# Side-chain replacements in an antibody Fv modelled against an HPt domain protein

The target was an HPt domain-containing protein from Marispirochaeta aestuarii, and the sequence used may represent one domain of it.

Target sequence: METPFNQSMLQEIYEGDTDLFMELMEMVQNRVFDDMEEIRTLIRRNEHRQLRHKVHQTKSMLVSIAAGPSVSAAENLEAAVREGRDAEYSSLFSSLVFEIRALIAYYKEGNWRSHF

Starting Fv, heavy and light chains: VH: DVQLQESGPSLVKPSQTLSLTCSVTGDSKSSGYWSWIRKFPGNRLEYMGYVNKKDKTYYNPSLKSRISITRDTSKNQYYLDLNSVTTEDTATYYCANRRTYYWGQGTLVTVSA VL: DIVLTQSPATLSVTPGNSVSLSCRASQSGLAFLHWYQQKSHESPRLLIKFALLLHSGIPSRFSGSGSGTDFTLSINSVETEDFGMYFCQQGLSGNKTFGGGTKLEIK

Predicted starting complex, target first:
Amino acid sequence: METPFNQSMLQEIYEGDTDLFMELMEMVQNRVFDDMEEIRTLIRRNEHRQLRHKVHQTKSMLVSIAAGPSVSAAENLEAAVREGRDAEYSSLFSSLVFEIRALIAYYKEGNWRSHF
Amino acid sequence: DVQLQESGPSLVKPSQTLSLTCSVTGDSKSSGYWSWIRKFPGNRLEYMGYVNKKDKTYYNPSLKSRISITRDTSKNQYYLDLNSVTTEDTATYYCANRRTYYWGQGTLVTVSA
Amino acid sequence: DIVLTQSPATLSVTPGNSVSLSCRASQSGLAFLHWYQQKSHESPRLLIKFALLLHSGIPSRFSGSGSGTDFTLSINSVETEDFGMYFCQQGLSGNKTFGGGTKLEIK
Repeated sequence: METPFNQSMLQEIYEGDTDLFMELMEMVQNRVFDDMEEIRTLIRRNEHRQLRHKVHQTKSMLVSIAAGPSVSAAENLEAAVREGRDAEYSSLFSSLVFEIRALIAYYKEGNWRSHF
Repeated sequence: DVQLQESGPSLVKPSQTLSLTCSVTGDSKSSGYWSWIRKFPGNRLEYMGYVNKKDKTYYNPSLKSRISITRDTSKNQYYLDLNSVTTEDTATYYCANRRTYYWGQGTLVTVSA
Repeated sequence: DIVLTQSPATLSVTPGNSVSLSCRASQSGLAFLHWYQQKSHESPRLLIKFALLLHSGIPSRFSGSGSGTDFTLSINSVETEDFGMYFCQQGLSGNKTFGGGTKLEIK
């Protein structure tokens, strides 16, 4: 089973600095679900330009914490938005939310420390 | 609480090597790297580079052939050597820790004949 | 290298008024952006981490915002101790770059 964090990227980005990783995770936890609610609203209103921007911003935040599965889910949604595949938005968004929730739950368990 | 203090000469002649020491006290053992930054006359800041606890270094490309950053963990000291200085290297030099969160007081180095 | 452009270069304000300082990045991306204050004859002091997070001990009148390439430091009800230089800085590892600074001065 793939863990919510890419171990080799964590080691490359943070070089064992768990304090820095924890600070970034604090930022993510403070923002990410508000970002998900904004994305949900933008999908419902079919606001393509703003949706594209918000998904890209969310992906960038997930990359910074090496959140492999969440990044992949965000990339899938980003590609669908870029290509106007709006029939897929709801299911791709649900996958993104699922991966983000799994990421946060795994982080709170503390087992992420084994990657450092 | 982390405290950093720079020390070294305040005057260096052109073509010489500028050598500075950063002494670190407090909880620095968990931090990943130590940096040198300089502030030129006119308030422009330039990131010079870092050394981390695994002795991996990064150097600003503009300084790459002239700069060396090293450490002595037994003394909790970090060193900057900048070779072949010119008057354009006149600046206030700072050491900084933990992703530049904590800065030393700075030391003005003048390069003059 | 990512270029950070700060504007305005100088901002004059009467204490009690609010101000916003701009930092614009040459590349869109993650908000690994920090804000520092430097008063005359002092070292830089970290104010805002990761564009948004107030550093420990910093007054709540300071706040950060931004997305994409545009980042803002806001000071609600400027106090006399707030006058000085403000710098944005980007970078997590590798090279870090600083903006040219904004001088906040009394009007």

The target site was mostly helical, combining hydrophobic residues (I13, Y14, L20, L24, M27, M61, V63) with polar and charged ones (D19, E23, R31, H56, Q57, S60, S64). Target E15 and D17 lay in a loop.

All structures and effects described here were predicted by a structural model and have not been verified by experiment. Each candidate was compared with the working design, the best sequence up to that point. Numbering runs sequentially along each chain and follows no antibody convention.

## 1. Heavy-chain R99L

The heavy-chain R99L variant was built from the starting design and was predicted to be the weaker binder. In CDR-H3, R99 had formed a salt bridge with target D17 and rested against target L20. Leucine could offer hydrophobic surface but no charge, which may explain why the complex could no longer be placed reliably. Arginine was kept.

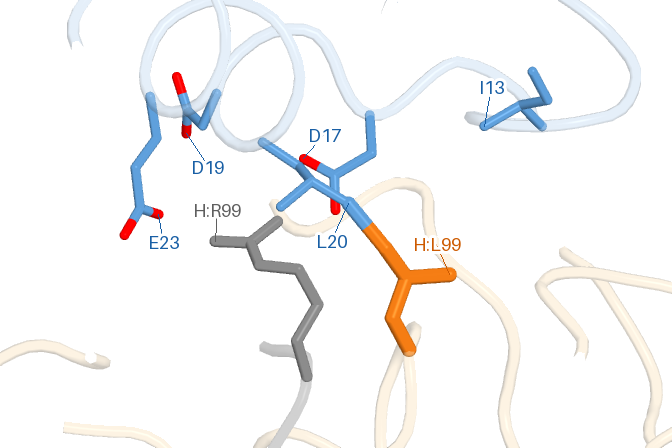
Heavy-chain R99L near target D17, D19, L20 and E23, with the old side chain gray, the new one orange and target residues blue. Dashes in these pictures mark polar contacts in a single prediction; the text follows the consensus of the predictions, so the two can differ.

## 2. Light-chain A31I and L92I

Light-chain A31I and L92I, when placed in the working design, shifted predicted binding favorably. In CDR-L3, I92 kept leucine's contacts with target I13 and L20 and also reached Y14, suggesting that its branching suited this hydrophobic patch. Position 31 in CDR-L1 made no consistent contact before or after. Both replacements were carried forward, their separate contributions unknown.

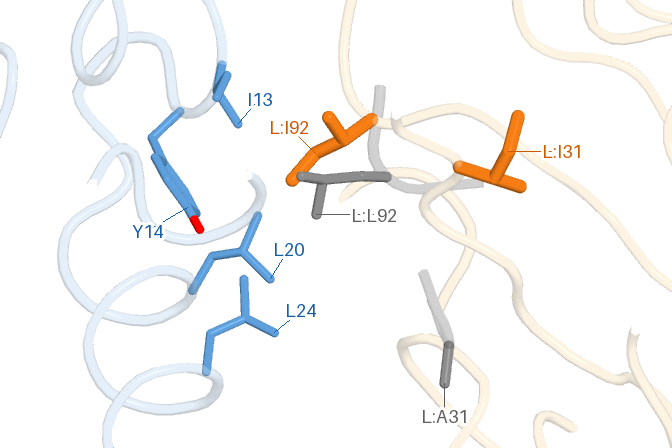
Light-chain L92I and A31I with target I13, Y14, L20 and L24.

## 3. Heavy-chain S31G, Y33W and Y101F

Once heavy-chain S31G, Y33W and Y101F were in the sequence, predicted affinity was about the same. In CDR-H1, position 31 stayed out of contact, while W33 lay against target E15 without tyrosine's hydrogen bonds to it. In CDR-H3, F101 lacked the hydroxyl that had bonded to target E23. Light-chain I92 also left target I13, but a new salt bridge from heavy-chain R99 to target D19 may have offset these losses. None of the replacements was kept.

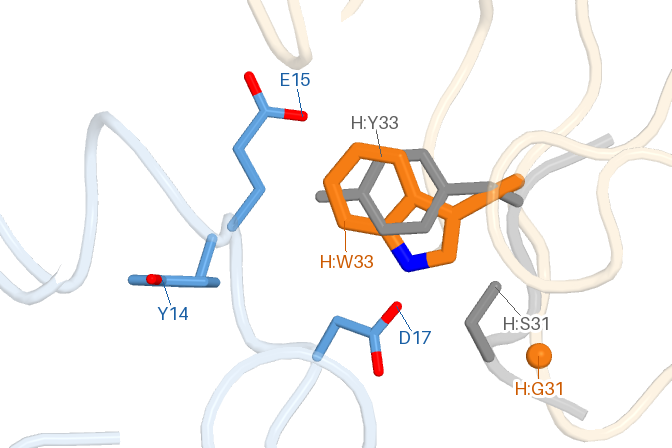
Heavy-chain Y33W and S31G with target Y14, E15 and D17.

## 4. Heavy-chain R98E

The heavy-chain R98E variant was modelled as a stronger binder than the working design and replaced it. In CDR-H3, R98 had only grazed target D19, and E98 made no lasting contact. The benefit therefore seemed indirect. Light-chain I31 now met target S60 and formed a backbone hydrogen bond with S64, and light-chain F50 reached target M27, although heavy-chain Y33 stopped packing against target E15.

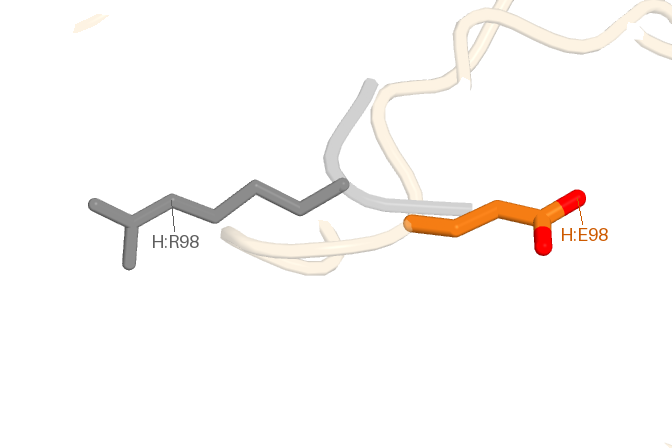
Heavy-chain R98E, with the old binder laid onto the new pose and no target residue near enough to draw.

## 5. Heavy-chain G32N and light-chain G94K

Adding heavy-chain G32N and light-chain G94K moved computed binding in a favorable direction. Neither glycine had engaged the target. N32 in CDR-H1 hydrogen-bonded to target D19, and K94 in CDR-L3 lay against target E15 and formed a salt bridge with it. An amide donor and a positive charge both complement carboxylates, so either could have helped. Both were retained.

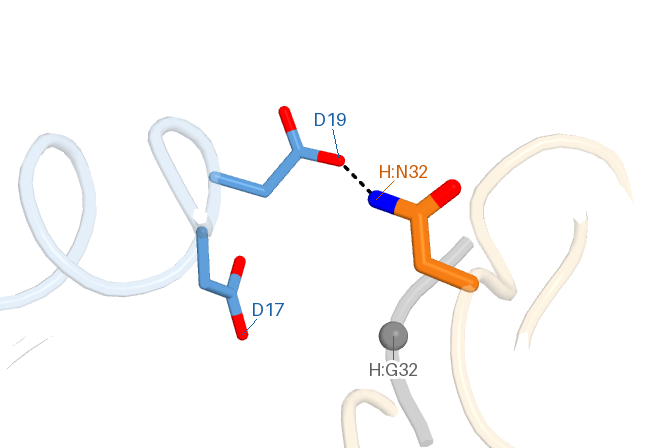
Heavy-chain G32N beside target D17 and D19.

## 6. Heavy-chain S30N and R99Y, light-chain L30S

With heavy-chain S30N and R99Y and light-chain L30S in place, expected affinity was far lower, and no reliable complex emerged. Heavy-chain S30 had merely brushed target D19, whereas R99 had rested on target L20. Light-chain L30, in CDR-L1, had covered target I13, V63 and S64. Losing arginine beside an acidic region and shrinking a hydrophobic side chain were both plausible causes. The candidate was discarded.

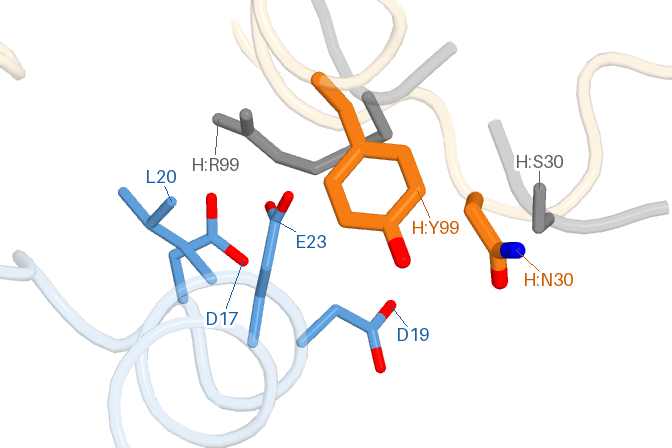
Heavy-chain R99Y and S30N with target D17, D19, L20 and E23.

## 7. Heavy-chain S30Y and light-chain L52A

The variant carrying heavy-chain S30Y and light-chain L52A was predicted to bind much more weakly than the working design. Its position on the target was uncertain. L52 in CDR-L2 had lain along target R31 and Q57, which alanine was probably too short to do. A bulky tyrosine near target D19 might also have interfered. Neither was adopted.

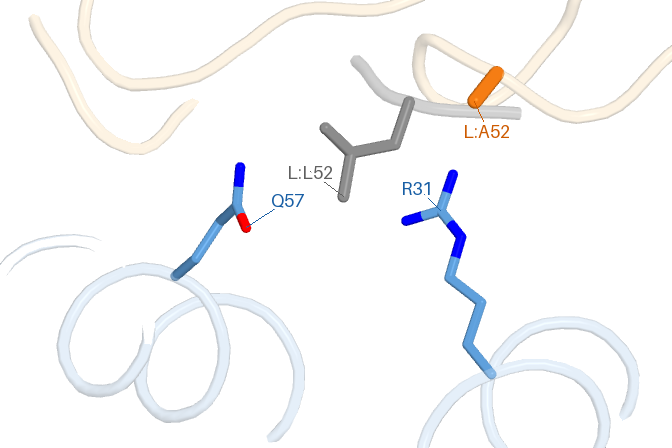
Light-chain L52A with target R31 and Q57.

## 8. Light-chain F50M and I92P

Light-chain F50M and I92P, introduced together, shifted predicted binding sharply for the worse and left no dependable pose. F50 in CDR-L2 had spanned target L20, E23, L24 and M27, while I92 had contacted target I13 and L20. Flexible methionine lacks the ring's broad face, and proline constrains the backbone, so either could have disrupted the hydrophobic fit. The pair was rejected.

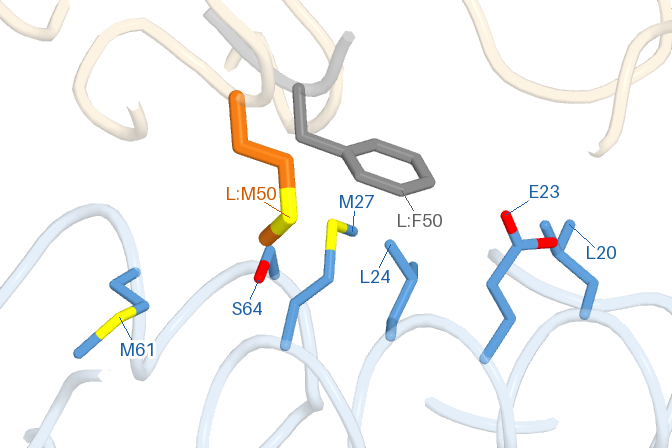
Light-chain F50M with target L20, E23, L24, M27, M61 and S64.

## 9. Light-chain F50Y and L52N

After light-chain F50Y and L52N were introduced, modelled affinity was lower. Y50 hydrogen-bonded to target E23 and, through backbone, to R31, but no longer covered L20 or M27. N52 exchanged packing against target R31 and Q57 for a hydrogen bond to R31. The Fv shifted, making new heavy-chain contacts around target Y14, E15 and D17 while loosening CDR-L1. The added polar bonds apparently did not repay the lost packing, and the working design stood.

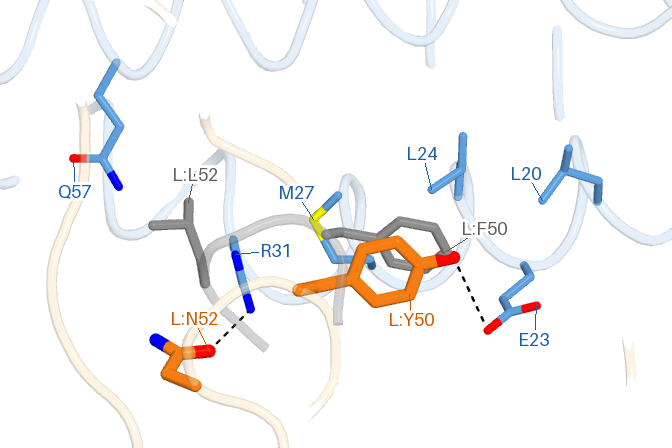
Light-chain F50Y and L52N with target L20, E23, L24, M27, R31 and Q57.

## 10. Light-chain L30Q, I31M and L52Y

The light-chain L30Q, I31M and L52Y variant was computed to be a far weaker binder. Q30 lost leucine's hold on target I13, V63 and S64. M31 still met target S60 and S64, but gave up L24, M27, M61 and the backbone hydrogen bond to S64. Y52 stayed against target R31 and hydrogen-bonded to Q57. With light-chain F32 also leaving target L20, poorer CDR-L1 packing seemed the likeliest cause. All were set aside.

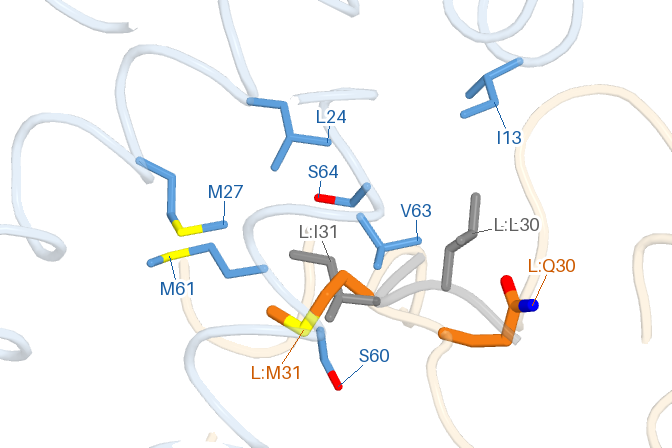
Light-chain I31M and L30Q with target I13, L24, M27, S60, M61, V63 and S64.

## 11. Heavy-chain Y101H and light-chain L30N

Placing heavy-chain Y101H and light-chain L30N in the working design had an unfavorable effect on predicted binding. The shorter H101 lost the hydrogen bond to target E23. N30 only skimmed target S60 and S64, consistent with an amide being a poor substitute for leucine beside I13 and V63. Heavy-chain N32 also lost its bond to target D19. Neither replacement was carried forward.

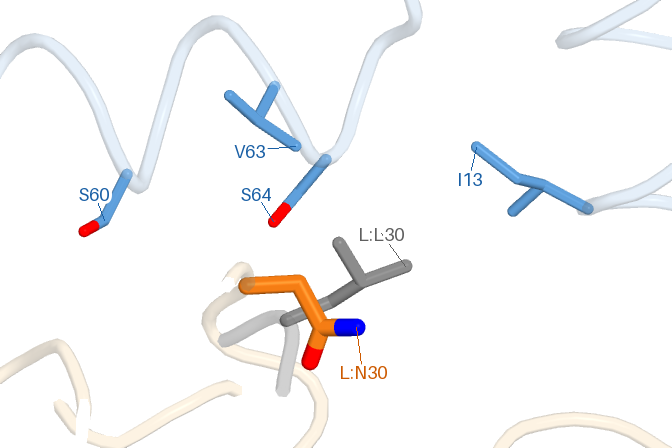
Light-chain L30N with target I13, S60, V63 and S64.

## 12. Light-chain L53A

Once light-chain L53A was in the sequence, predicted affinity was higher, and this became the working design. Alanine at this CDR-L2 position still contacted target M27, as leucine had, while light-chain I31 lost touch with target L24. The contacts did not explain the gain, though a smaller side chain may have eased crowding.

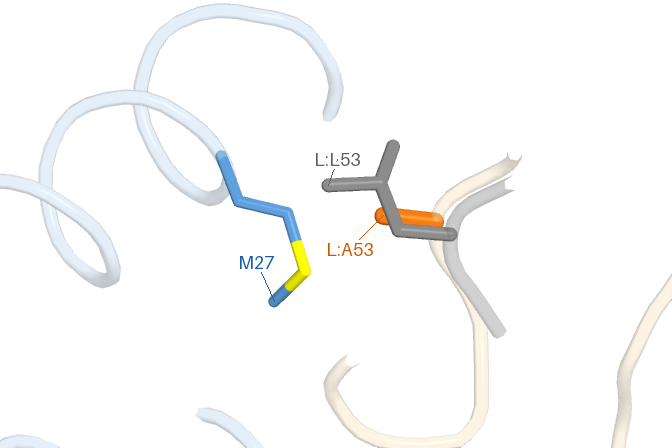
Light-chain L53A beside target M27.

## 13. Heavy-chain Y101Q and light-chain I31V

The variant with heavy-chain Y101Q and light-chain I31V was expected to be much the weaker binder. Q101 neither bonded to nor lay against target E23. V31, one carbon smaller than isoleucine, scarcely reached target S60, M61 and S64 and lost the backbone hydrogen bond. Neighboring light-chain L30 and F32 shed contacts too, suggesting that the loop sat less snugly. The replacements were dropped without their effects being separated.

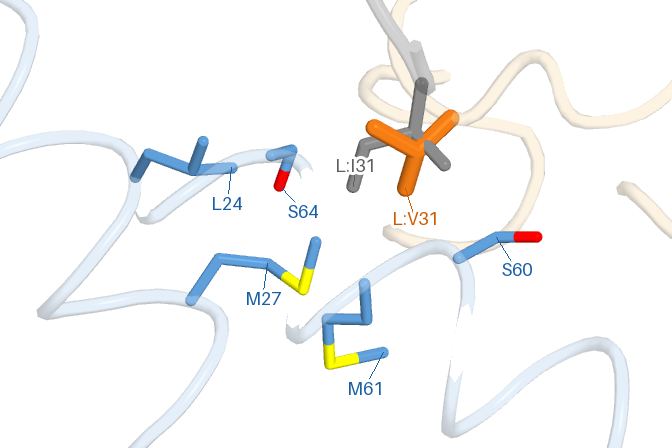
Light-chain I31V with target L24, M27, S60, M61 and S64.

## 14. Heavy-chain S30A

Heavy-chain S30A, when placed in the working design, left modelled binding about where it was. Serine at this CDR-H1 position had made no regular contact, and alanine only grazed target D19, so the hydroxyl appeared dispensable. With nothing gained, serine stayed.

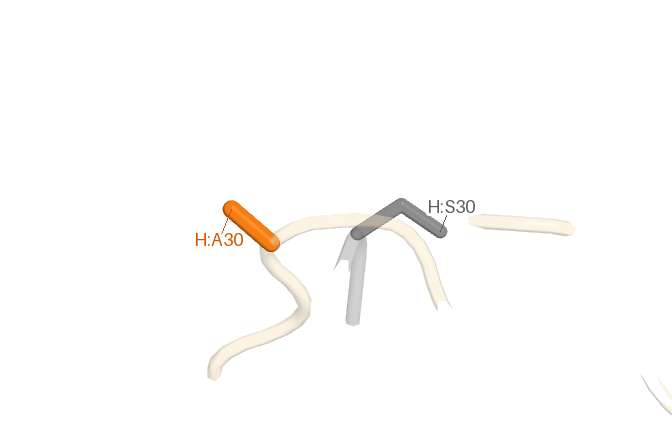
Heavy-chain S30A, with no target residue close enough to show.

## 15. Light-chain H55F

With light-chain H55F in the sequence, computed affinity was essentially unchanged. Neither ring engaged the target from this CDR-L2 position, so the added hydrophobicity presumably had nothing to act on. Heavy-chain Y33 lost contact with target D17 at no evident cost. Histidine was kept.

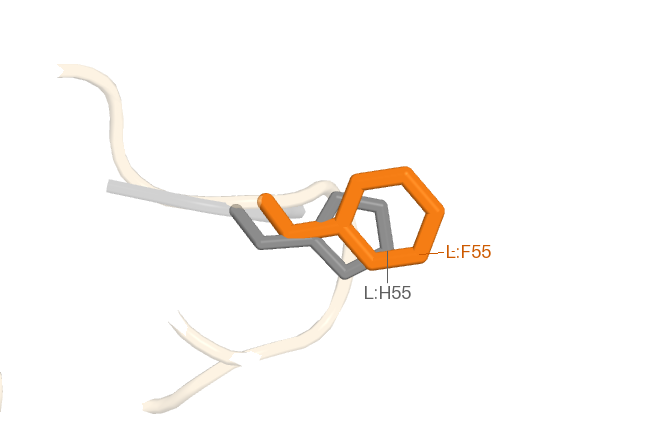
Light-chain H55F, with no target residue within drawing range.

## 16. Light-chain F32Q

The light-chain F32Q variant was predicted to bind far more weakly than its parent and was rejected. F32 in CDR-L1 had nestled among target I13, Y14, L20, L24 and S64, whereas glutamine retained only L24. Light-chain L30 slipped off target S64, and I31 off target S60 and M61. This single replacement suggested that the aromatic ring both filled a hydrophobic patch and held its loop against the target.

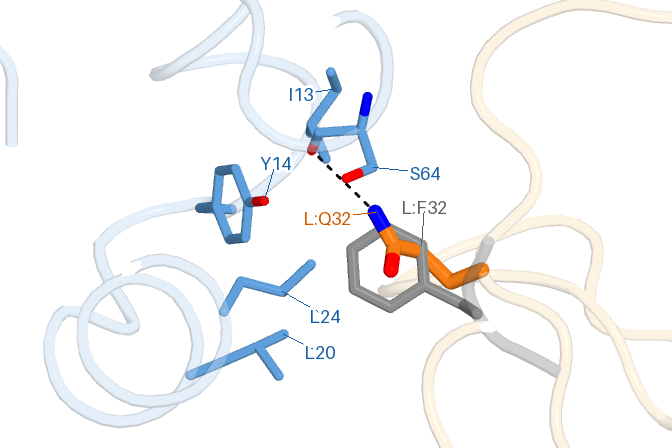
Light-chain F32Q with target I13, Y14, L20, L24 and S64.

## 17. Light-chain L30M and I31R

Light-chain L30M and I31R together shifted predicted binding in a strongly unfavorable direction. M30 kept target V63 but lost I13 and S64. Arginine at position 31 made no stable contact, probably being too long and charged for the space isoleucine had filled at target S60, M61 and S64. Light-chain F32 also left target L20. The working design was unchanged.

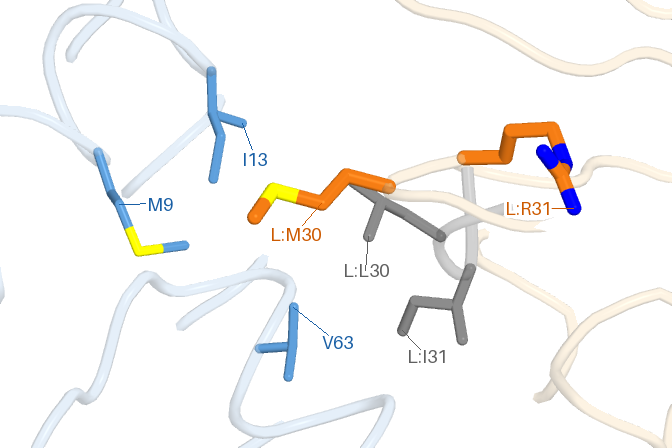
Light-chain I31R and L30M with target M9, I13 and V63, the old binder laid onto the new pose.

## 18. Heavy-chain K29V, Y33G and K56S

Once heavy-chain K29V, Y33G and K56S were present, expected affinity was higher, and all were kept. Position 29 in CDR-H1 and position 56 in CDR-H2 were out of contact before and after, while G33 gave up tyrosine's packing against target D17. Heavy-chain K53 gained a salt bridge with target D19 as N32 lost its hydrogen bond there. Removing bulk may have let that lysine approach, but no single replacement could be credited.

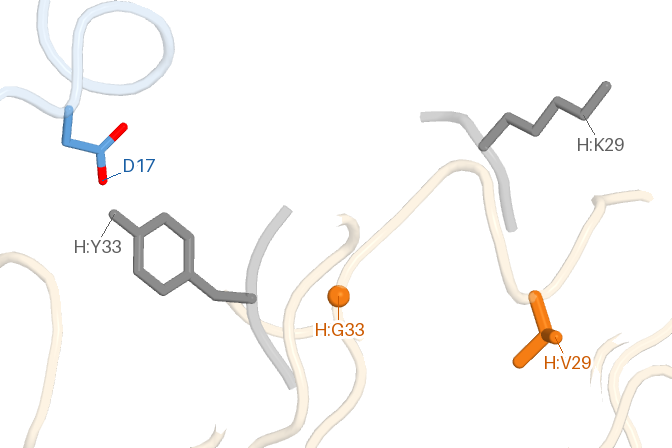
Heavy-chain Y33G and K29V with target D17.

## The best design and what the target favored

Candidate 18 was the best overall, with a confidently modelled interface and far stronger predicted binding than the start. It carried heavy-chain K29V, G32N, Y33G, K56S and R98E, and light-chain A31I, L53A, L92I and G94K.

Final Fv: VH: DVQLQESGPSLVKPSQTLSLTCSVTGDSVSSNGWSWIRKFPGNRLEYMGYVNKKDSTYYNPSLKSRISITRDTSKNQYYLDLNSVTTEDTATYYCANERTYYWGQGTLVTVSA VL: DIVLTQSPATLSVTPGNSVSLSCRASQSGLIFLHWYQQKSHESPRLLIKFALALHSGIPSRFSGSGSGTDFTLSINSVETEDFGMYFCQQGISKNKTFGGGTKLEIK

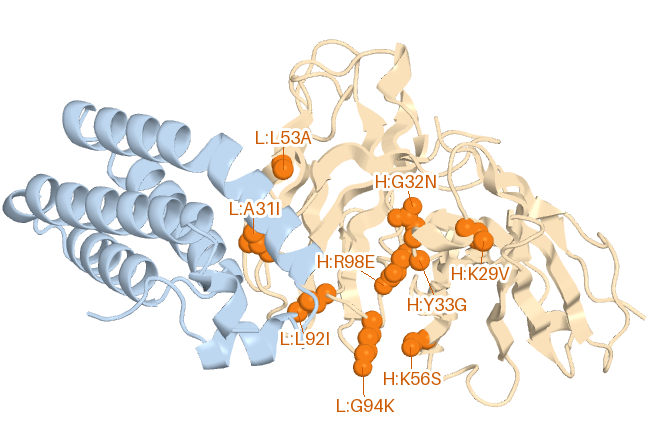
The whole final complex, with the target pale blue, the binder pale orange and side chains that differ from the start as orange spheres.

The predictions favored a hydrophobic center supplied by the light chain. Phenylalanines at light-chain 32 and 50 together covered target I13, Y14, L20, L24 and M27, with light-chain I92 beside target I13. Branched aliphatic residues suited the surroundings: light-chain L30 at target S64, I31 at target S60, M61 and S64, and L52 at target R31 and Q57. At light-chain 53, small alanine was preferred to leucine against target M27.

Along the acidic edge, the predictions favored positive charges and hydrogen-bond donors. Heavy-chain R99 paired with target D17, heavy-chain K53 with target D19 and light-chain K49 with target E23. Heavy-chain Y101 also bonded to target E23, although a candidate with phenylalanine there held level. Light-chain S93, G66 and S67 added hydrogen bonds to target D17, Q57 and H56, respectively.

The predictions argued against removing the heavy-chain arginine at 99 or the light-chain ring at 32, each tested alone. Polar, shorter or more flexible substitutes at light-chain 30, 31, 50 and 52 also fared poorly, though only in combinations. The preference that emerged was to preserve close light-chain packing and avoid trading it for extra hydrogen bonds.